Side-chain edits in a nanobody modelled against a GntR family regulator

The target was a GntR family transcriptional regulator from Paratractidigestivibacter faecalis, with the sequence: MLILLLSFAPAPLRGRWNRPKSGPFAVEYVYIPIDLAAGFKYEDATGSIIKFASDKLGLKVSSIHKSVRAAMPTTEERARLQISFGQPLLEMERVAFLADGRPYEYALTRYRGDKFEYRAIDNL

The starting binder was a nanobody, numbered sequentially along its chain: QVQLQESGGGLVQPGGSLRLSCAASGSISDLLFVGWYRQPPGKQREWVATIFRGGWISYADSVKGRFAISRDNAKNTVYLQMNDLKPEDTAVYYCNAPRIPRDSWGQGTQVTVSS

This is the structural model for those sequences.
Amino acid sequence: MLILLLSFAPAPLRGRWNRPKSGPFAVEYVYIPIDLAAGFKYEDATGSIIKFASDKLGLKVSSIHKSVRAAMPTTEERARLQISFGQPLLEMERVAFLADGRPYEYALTRYRGDKFEYRAIDNL
Amino acid sequence: QVQLQESGGGLVQPGGSLRLSCAASGSISDLLFVGWYRQPPGKQREWVATIFRGGWISYADSVKGRFAISRDNAKNTVYLQMNDLKPEDTAVYYCNAPRIPRDSWGQGTQVTVSS
């Protein structure tokens, strides 16, 4: 019934702490509708939230829209990512839509600009 | 904490138009997305439309083609233009957005479509 785009508590740094030799490289903020959050656990946020929709909710994500831009970190993001004020982020904003057009997942990922590269290949 | 205030509701005939406003107390450009929701009499609140900071827009099937969501960053306001209104569009309309530490619902604005 209610489609409420809620923040859980601020999404934790999606840690790459277990990646050898790279340290933290991104902060991610994820929002899903509250009525779809029943049974959603913290560990589900570390996996495929789109697969959670299909496997646990029986919902089909039909499209993902992405936008990439430069951004400057907040003070907290600088501390979490171990970067200085002048170091920029590469920000990826994503919305996953269900087949009926309803937004299922909104995600904002801010990557250290020195540790992440977005690449695309268009086949013609 | 950014506060949102709904306005622009009223009584309108079937086929008529209304524009709802969702005014923010702070910069609306800091909000990642703004959604419109409605609660028909005796029914549960339902999603209507969402506009995202990246410019993407989505509508519920029941309003697609009749309603248009937009935002004006200079006025710190999100609008819902409602055209070709039908009696089933009668509801209290709410806007909401993700805010830390928590989201909350405002009082809403009443839309009544009656002949």

All structures and binding effects described here, however plausible, were computed rather than measured.

The first mutant carried glutamate in place of Asp103, in the binder's CDR3, and was predicted to be tolerated. Neither acid held a steady contact with the target, although the binder's framework Trp47 lost touch with target Gly101. The starting design remained the incumbent, the best design so far.

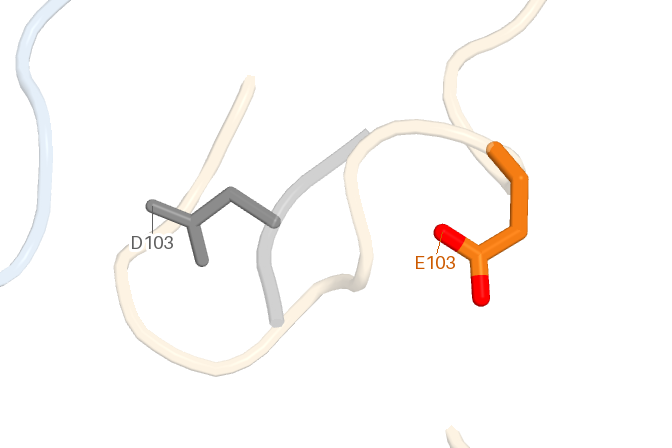
Glutamate (orange) in place of Asp103 (gray), with the old binder laid onto the new pose; target residues, blue in other close-ups, are too distant to be drawn. In every panel, a dashed line is a polar contact in that particular model; the text goes by what most predictions agree on, which may be fewer bonds.

Lysine in place of Arg53, in CDR2, left the modelled interaction about as strong as before. Arginine had formed a salt bridge with target Glu91, close to the target's like-charged Arg69 and Arg110. Lysine lost the bridge but moved clear of Arg69 and made a backbone hydrogen bond to target Glu93, perhaps an even exchange. It was not kept.

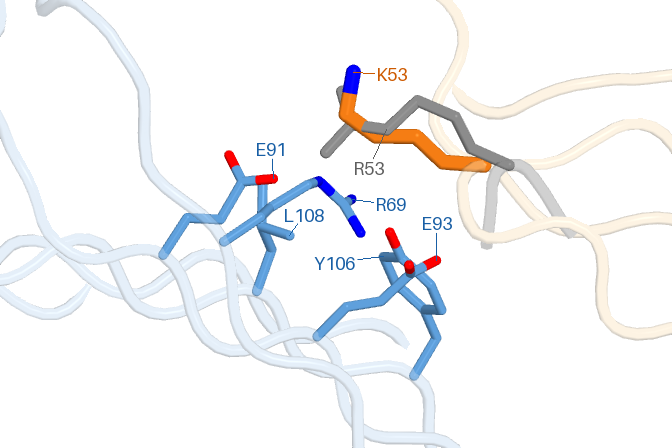
Lysine in place of Arg53, with target Arg69, Glu91 and Glu93.

Aspartate in place of Ser58 in CDR2, together with arginine in place of Asp103, was strongly disfavored by the calculation. Serine had rested against target Phe97 and hydrogen-bonded to the backbone of target Gly101. A carboxylate might suit that setting poorly, but the mutant could not be placed reliably on the target, and neither edit could be blamed alone.

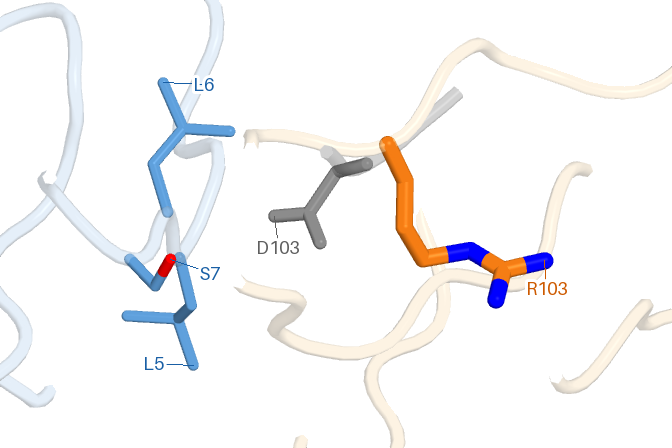
Arginine in place of Asp103, with the mutant laid onto the earlier design's pose beside target Leu5, Leu6 and Ser7.

With alanine in place of Gly54, in CDR2, the modelled interface improved. Glycine's backbone hydrogen bond to target Glu93 gave way to glancing contacts with target Ser67, Arg69 and Glu93. The binder's neighbouring Arg53 gained a salt bridge to Glu93 and drew away from target Arg110, suggesting that the methyl group acted partly by repositioning it. This mutant became the incumbent.

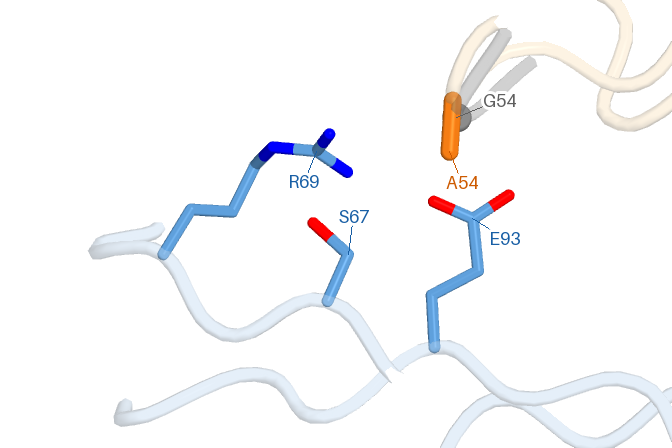
Alanine in place of Gly54, with target Ser67, Arg69 and Glu93.

On this background, lysine in place of Arg53 was predicted to be tolerated, and the incumbent stood. The salt bridges to target Glu91 and Glu93 disappeared, and lysine lay near target Arg110 as well as Arg69. In possible compensation, it leaned against Glu93, to which both it and the binder's Ala54 made backbone hydrogen bonds.

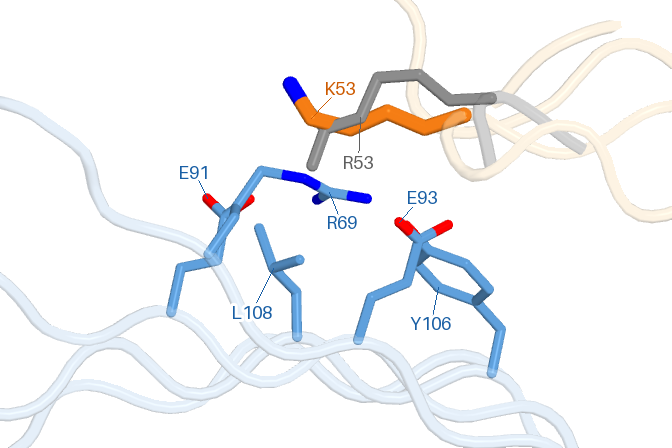
Lysine in place of Arg53, beside target Arg69, Glu91, Glu93 and Tyr106.

Leucine in place of Trp56, in CDR2, weakened the modelled interaction. The indole had spread across the target's strands, covering His65, Lys66, Ser67, Glu93, Arg94 and Val95. Leucine reached only His65 and Val95, so hydrophobic character apparently could not substitute for a broad, flat ring system.

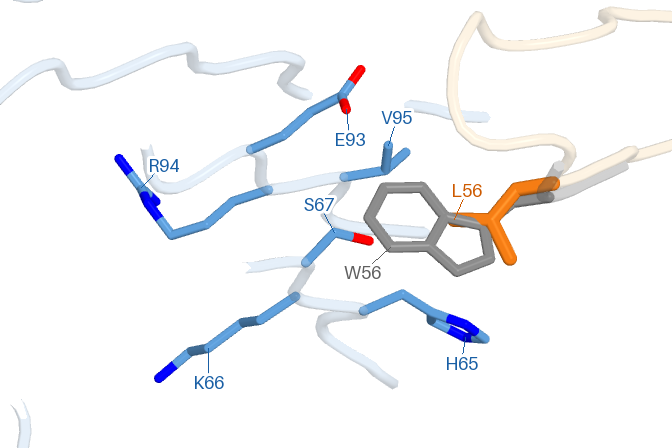
Leucine in place of Trp56, with target His65 to Ser67 and Glu93 to Val95.

The next mutant combined tryptophan in place of Phe33, in CDR1, with leucine in place of Pro101, in CDR3, and the modelled interaction got stronger. The contacts did not explain why. Phenylalanine had touched target Tyr31 and Tyr106, whereas tryptophan kept only Tyr106, and binder position 101 had no stable partner before or after. Both edits entered the incumbent, their separate contributions unknown.

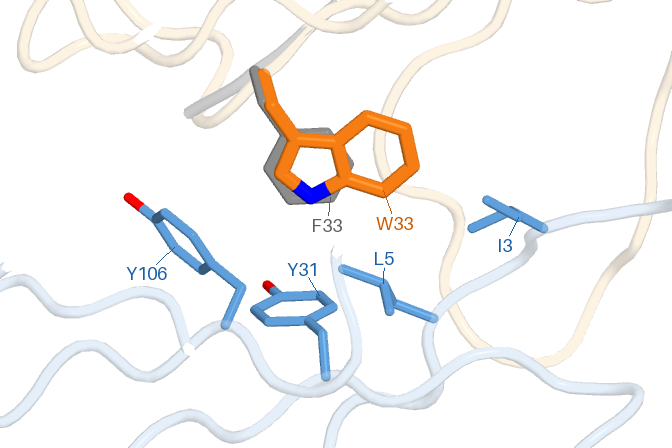
Tryptophan in place of Phe33, with target Ile3, Leu5, Tyr31 and Tyr106.

Lysine in place of Arg53, introduced into this incumbent, was predicted to be severely damaging. Salt bridges to target Glu91 and Glu93 were again exchanged for backbone hydrogen bonds from binder residues 53 and 54 to Glu93, while target Arg69 and Arg110 stayed close. Arginine's broad guanidinium group may span the acids better, but much the same exchange had been tolerated earlier, and the contacts left that difference unexplained.

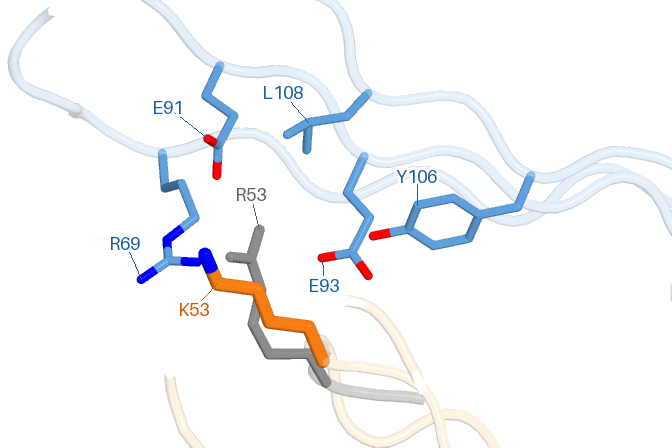
Lysine in place of Arg53, among target Arg69, Glu91, Glu93, Tyr106 and Leu108.

With asparagine in place of Leu32, in CDR1, the modelled interface deteriorated sharply. Leucine had nestled against target Tyr31 and Tyr106, and asparagine retained only the latter. The binder also shifted, separating its Trp47 from target Gly101. A small polar amide was probably a poor partner for this aromatic patch.

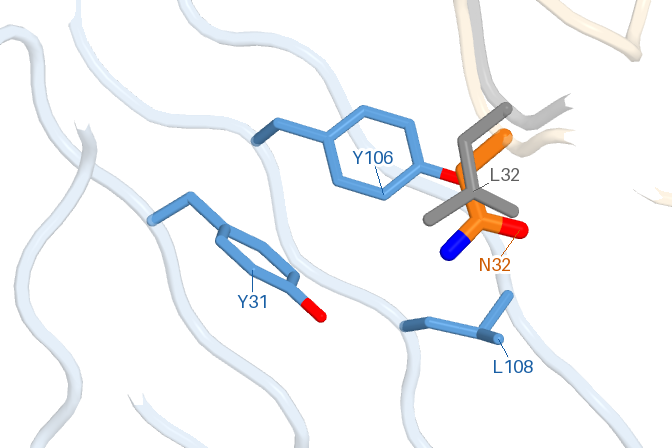
Asparagine in place of Leu32, with target Tyr31, Tyr106 and Leu108.

Phenylalanine in place of Trp56 made the modelled interaction much weaker. The smaller ring held target His65, Lys66 and Val95 but gave up Ser67, Glu93 and Arg94. The pose moved, and binder Trp47 left target Gly101. Taken with the leucine mutant, this suggested that the site needed the full extent of the indole, and that aromaticity alone was insufficient.

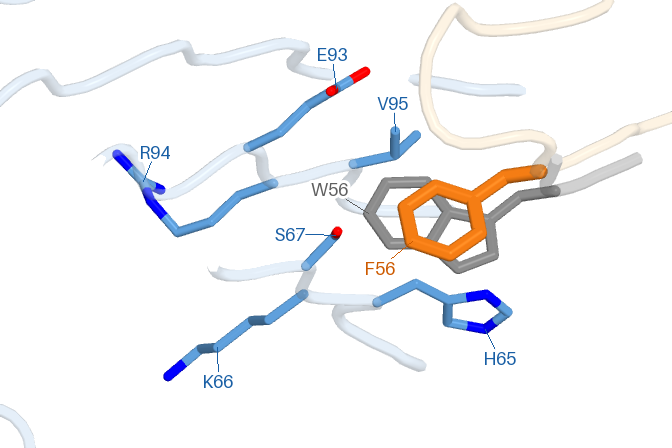
Phenylalanine in place of Trp56, with target His65 to Ser67 and Glu93 to Val95.

Tyrosine in place of Leu32 was neither favored nor disfavored by the calculation. It preserved the contacts with target Tyr31 and Tyr106 and extended to Leu108, while the binder's Trp33 reached Tyr31. Unlike asparagine, tyrosine presumably offered enough nonpolar surface to stand in for leucine, but its added contacts brought no clear benefit and leucine stayed.

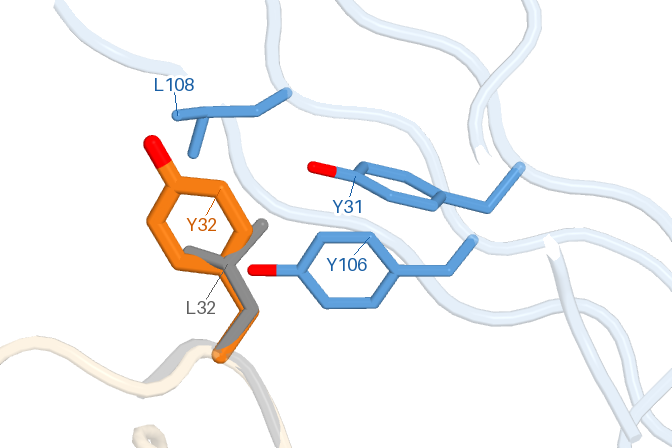
Tyrosine in place of Leu32, with target Tyr31, Tyr106 and Leu108.

Glutamate in place of Asp103, now made in the current incumbent, left the modelled interface about as good as it had been. Aspartate had only grazed target Leu4, whereas the longer acid lay against target Ile34 in a shifted pose. That contact seemed to count for little, and the edit was dropped.

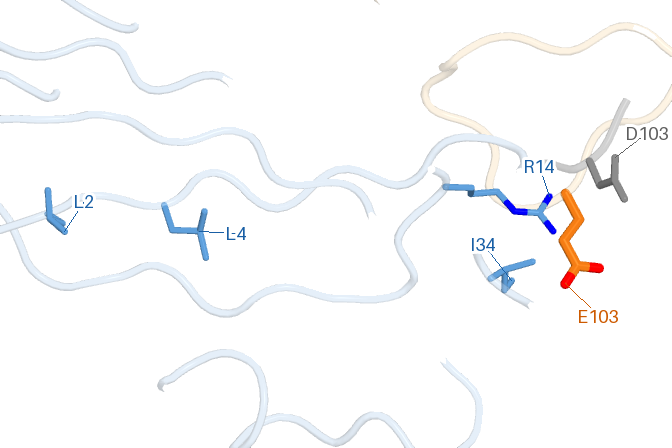
Glutamate in place of Asp103, with target Leu2, Leu4, Arg14 and Ile34.

Leucine in place of Thr50, in CDR2, was predicted to be tolerated but was not adopted. Both side chains merely brushed target Pro103. As the pose changed, binder Trp33 met target Tyr31 and framework Lys64 hydrogen-bonded to the backbone of target Asp100. Meanwhile the binder's Trp47, Ser58 and Pro98 ceased to rest against target Gly101, Phe97 and Tyr31, respectively, so gains and losses may have cancelled.

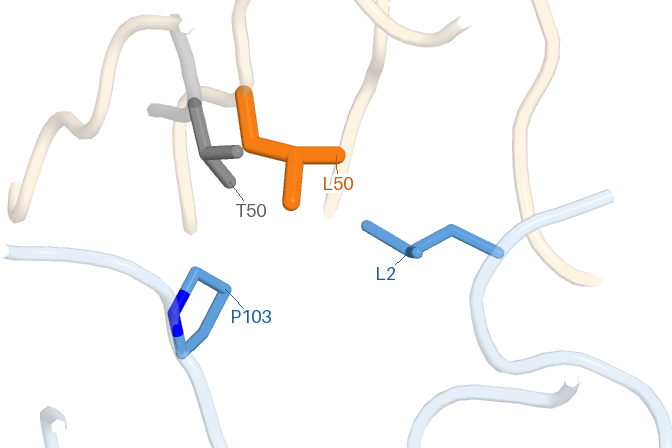
Leucine in place of Thr50, with target Leu2 and Pro103.

A CDR3 mutant with phenylalanine in place of Arg102 and histidine in place of Asp103 showed essentially no change in the modelled interaction. Both original residues had skimmed target Leu4. Phenylalanine found no lasting partner, histidine settled against target Leu2 and Ile34, and binder Trp33 picked up target Tyr31. The charged pair thus appeared dispensable, although the incumbent was retained.

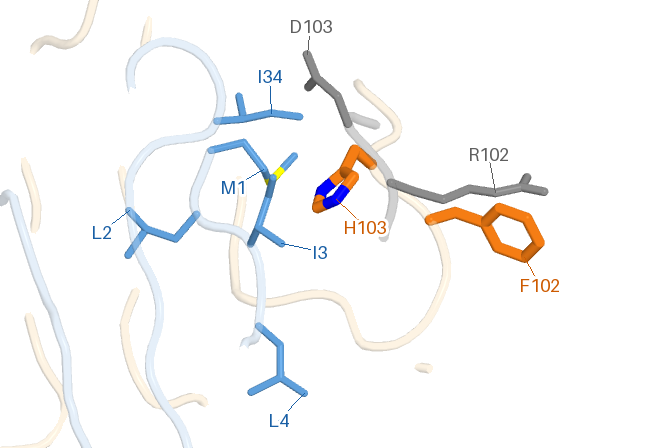
Phenylalanine in place of Arg102 and histidine in place of Asp103, with target Met1 to Leu4 and Ile34.

Glutamine in place of Pro98, in CDR3, was predicted to be advantageous. Like proline, it lay against target Tyr31, but the pose shifted, bringing binder Trp33 onto Tyr31 and binder Arg53 snugly against target Glu93. In the framework, Trp47 lost target Gly101 and Asp61 approached the target's like-charged Asp100. Removing proline's backbone constraint may have let the loops settle well enough to outweigh those costs. The edit was carried forward.

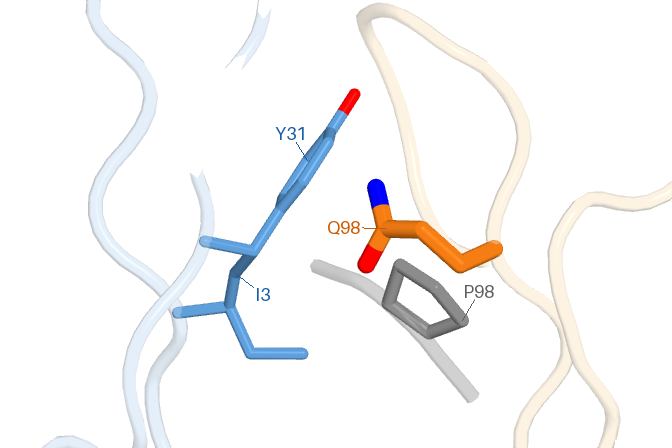
Glutamine in place of Pro98, with target Ile3 and Tyr31.

Tyrosine in place of Leu32 was then paired with isoleucine in place of Phe52, in CDR2, and the modelled interface deteriorated greatly. Tyrosine kept target Tyr106 and Leu108 but lost Tyr31, while isoleucine kept target Val95 and Tyr106 but lost Phe97 and Pro103. In the altered pose, binder Ile100 met target Arg110, binder Arg53 eased away from Arg110 and Glu93, and binder Trp56 left target Ser67. The earlier tolerance of tyrosine cast suspicion on isoleucine, though this mutant could not separate them.

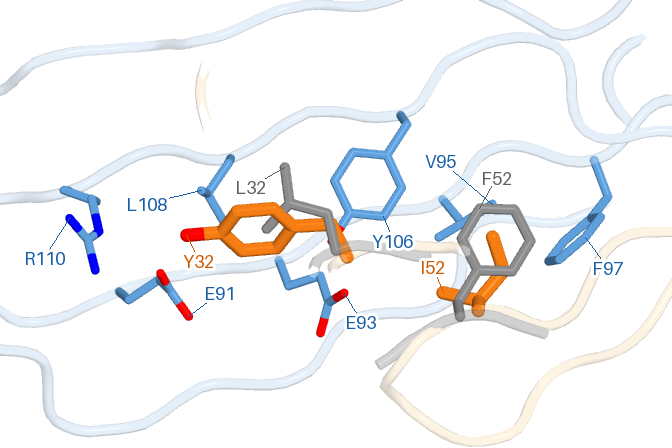
Tyrosine in place of Leu32 and isoleucine in place of Phe52, with target Val95, Phe97, Tyr106 and Leu108.

Leucine in place of Phe52 was heavily disfavored by the calculation. The phenyl ring had occupied a hydrophobic patch formed by target Val95, Phe97, Pro103 and Tyr106, of which leucine reached only Val95 and Tyr106. Binder Arg53 and Trp56 also lost their close fit against target Glu93, and Trp56 lost target Ser67, suggesting that the ring helped to seat the rest of CDR2.

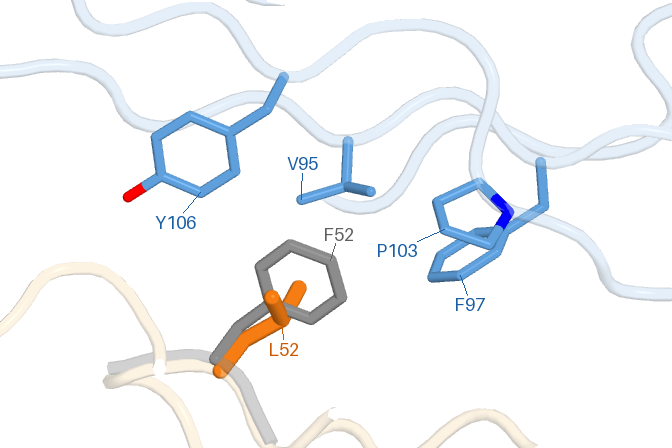
Leucine in place of Phe52, with target Val95, Phe97, Pro103 and Tyr106.

With isoleucine in place of Phe52 as the sole edit, the modelled interaction got weaker. Target Phe97 and Pro103 were again left out of reach. Binder Arg53 and Trp56 no longer pressed against target Glu93, and Trp56 also lost target Arg94. Neither aliphatic residue seemed able to fill the ring's space, although the contacts did not show why isoleucine cost less than leucine.

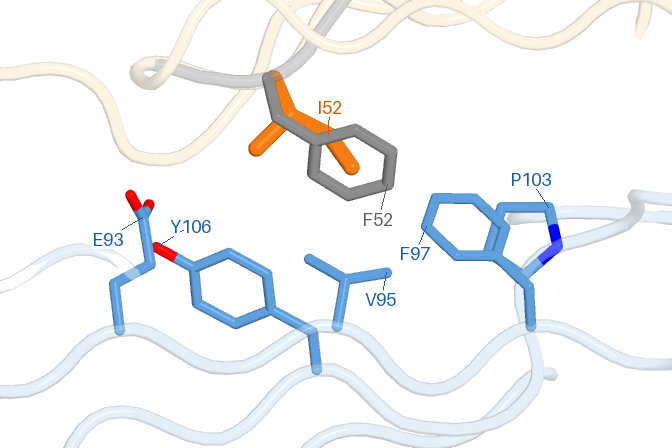
Isoleucine in place of Phe52, with target Glu93, Val95, Phe97, Pro103 and Tyr106.

The best design therefore carried tryptophan in place of Phe33, alanine in place of Gly54, glutamine in place of Pro98 and leucine in place of Pro101. The calculation favored it greatly over the starting nanobody, and its interface was predicted with moderate confidence. Its sequence was: QVQLQESGGGLVQPGGSLRLSCAASGSISDLLWVGWYRQPPGKQREWVATIFRAGWISYADSVKGRFAISRDNAKNTVYLQMNDLKPEDTAVYYCNAQRILRDSWGQGTQVTVSS

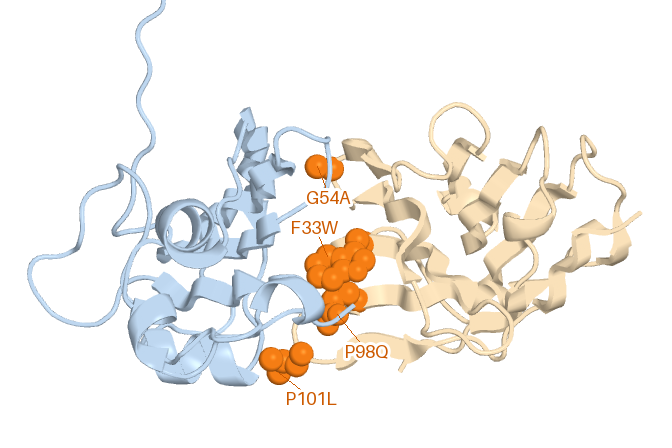
The whole final complex, with the target pale blue, the binder pale orange and the side chains that differ from the start as orange spheres.

Overall, the predictions favored a binder that covered the target's strands with large aromatic side chains from CDR2: tryptophan at position 56, reaching from target His65 to Glu93, and phenylalanine at 52, over target Val95, Phe97, Pro103 and Tyr106. Arginine was the safer choice at 53, where it paired with target Glu91 and Glu93, and alanine was preferred to glycine at 54. The target's Tyr31 and Tyr106 called for substantial nonpolar surface at binder position 32, from either leucine or tyrosine. Glutamine was favored over proline at 98, and tryptophan at 33 was favored jointly with leucine at 101, which in the final model joined binder Ile100 against target Tyr29.

The edits to avoid, according to the predictions, were smaller side chains at binder positions 52 and 56, a small polar residue at 32, and aspartate at 58 combined with arginine at 103. Lysine at 53 was a risk that depended on the surrounding sequence. The other edits at positions 50, 102 and 103 were tolerated but offered no predicted gain, even when they created new contacts.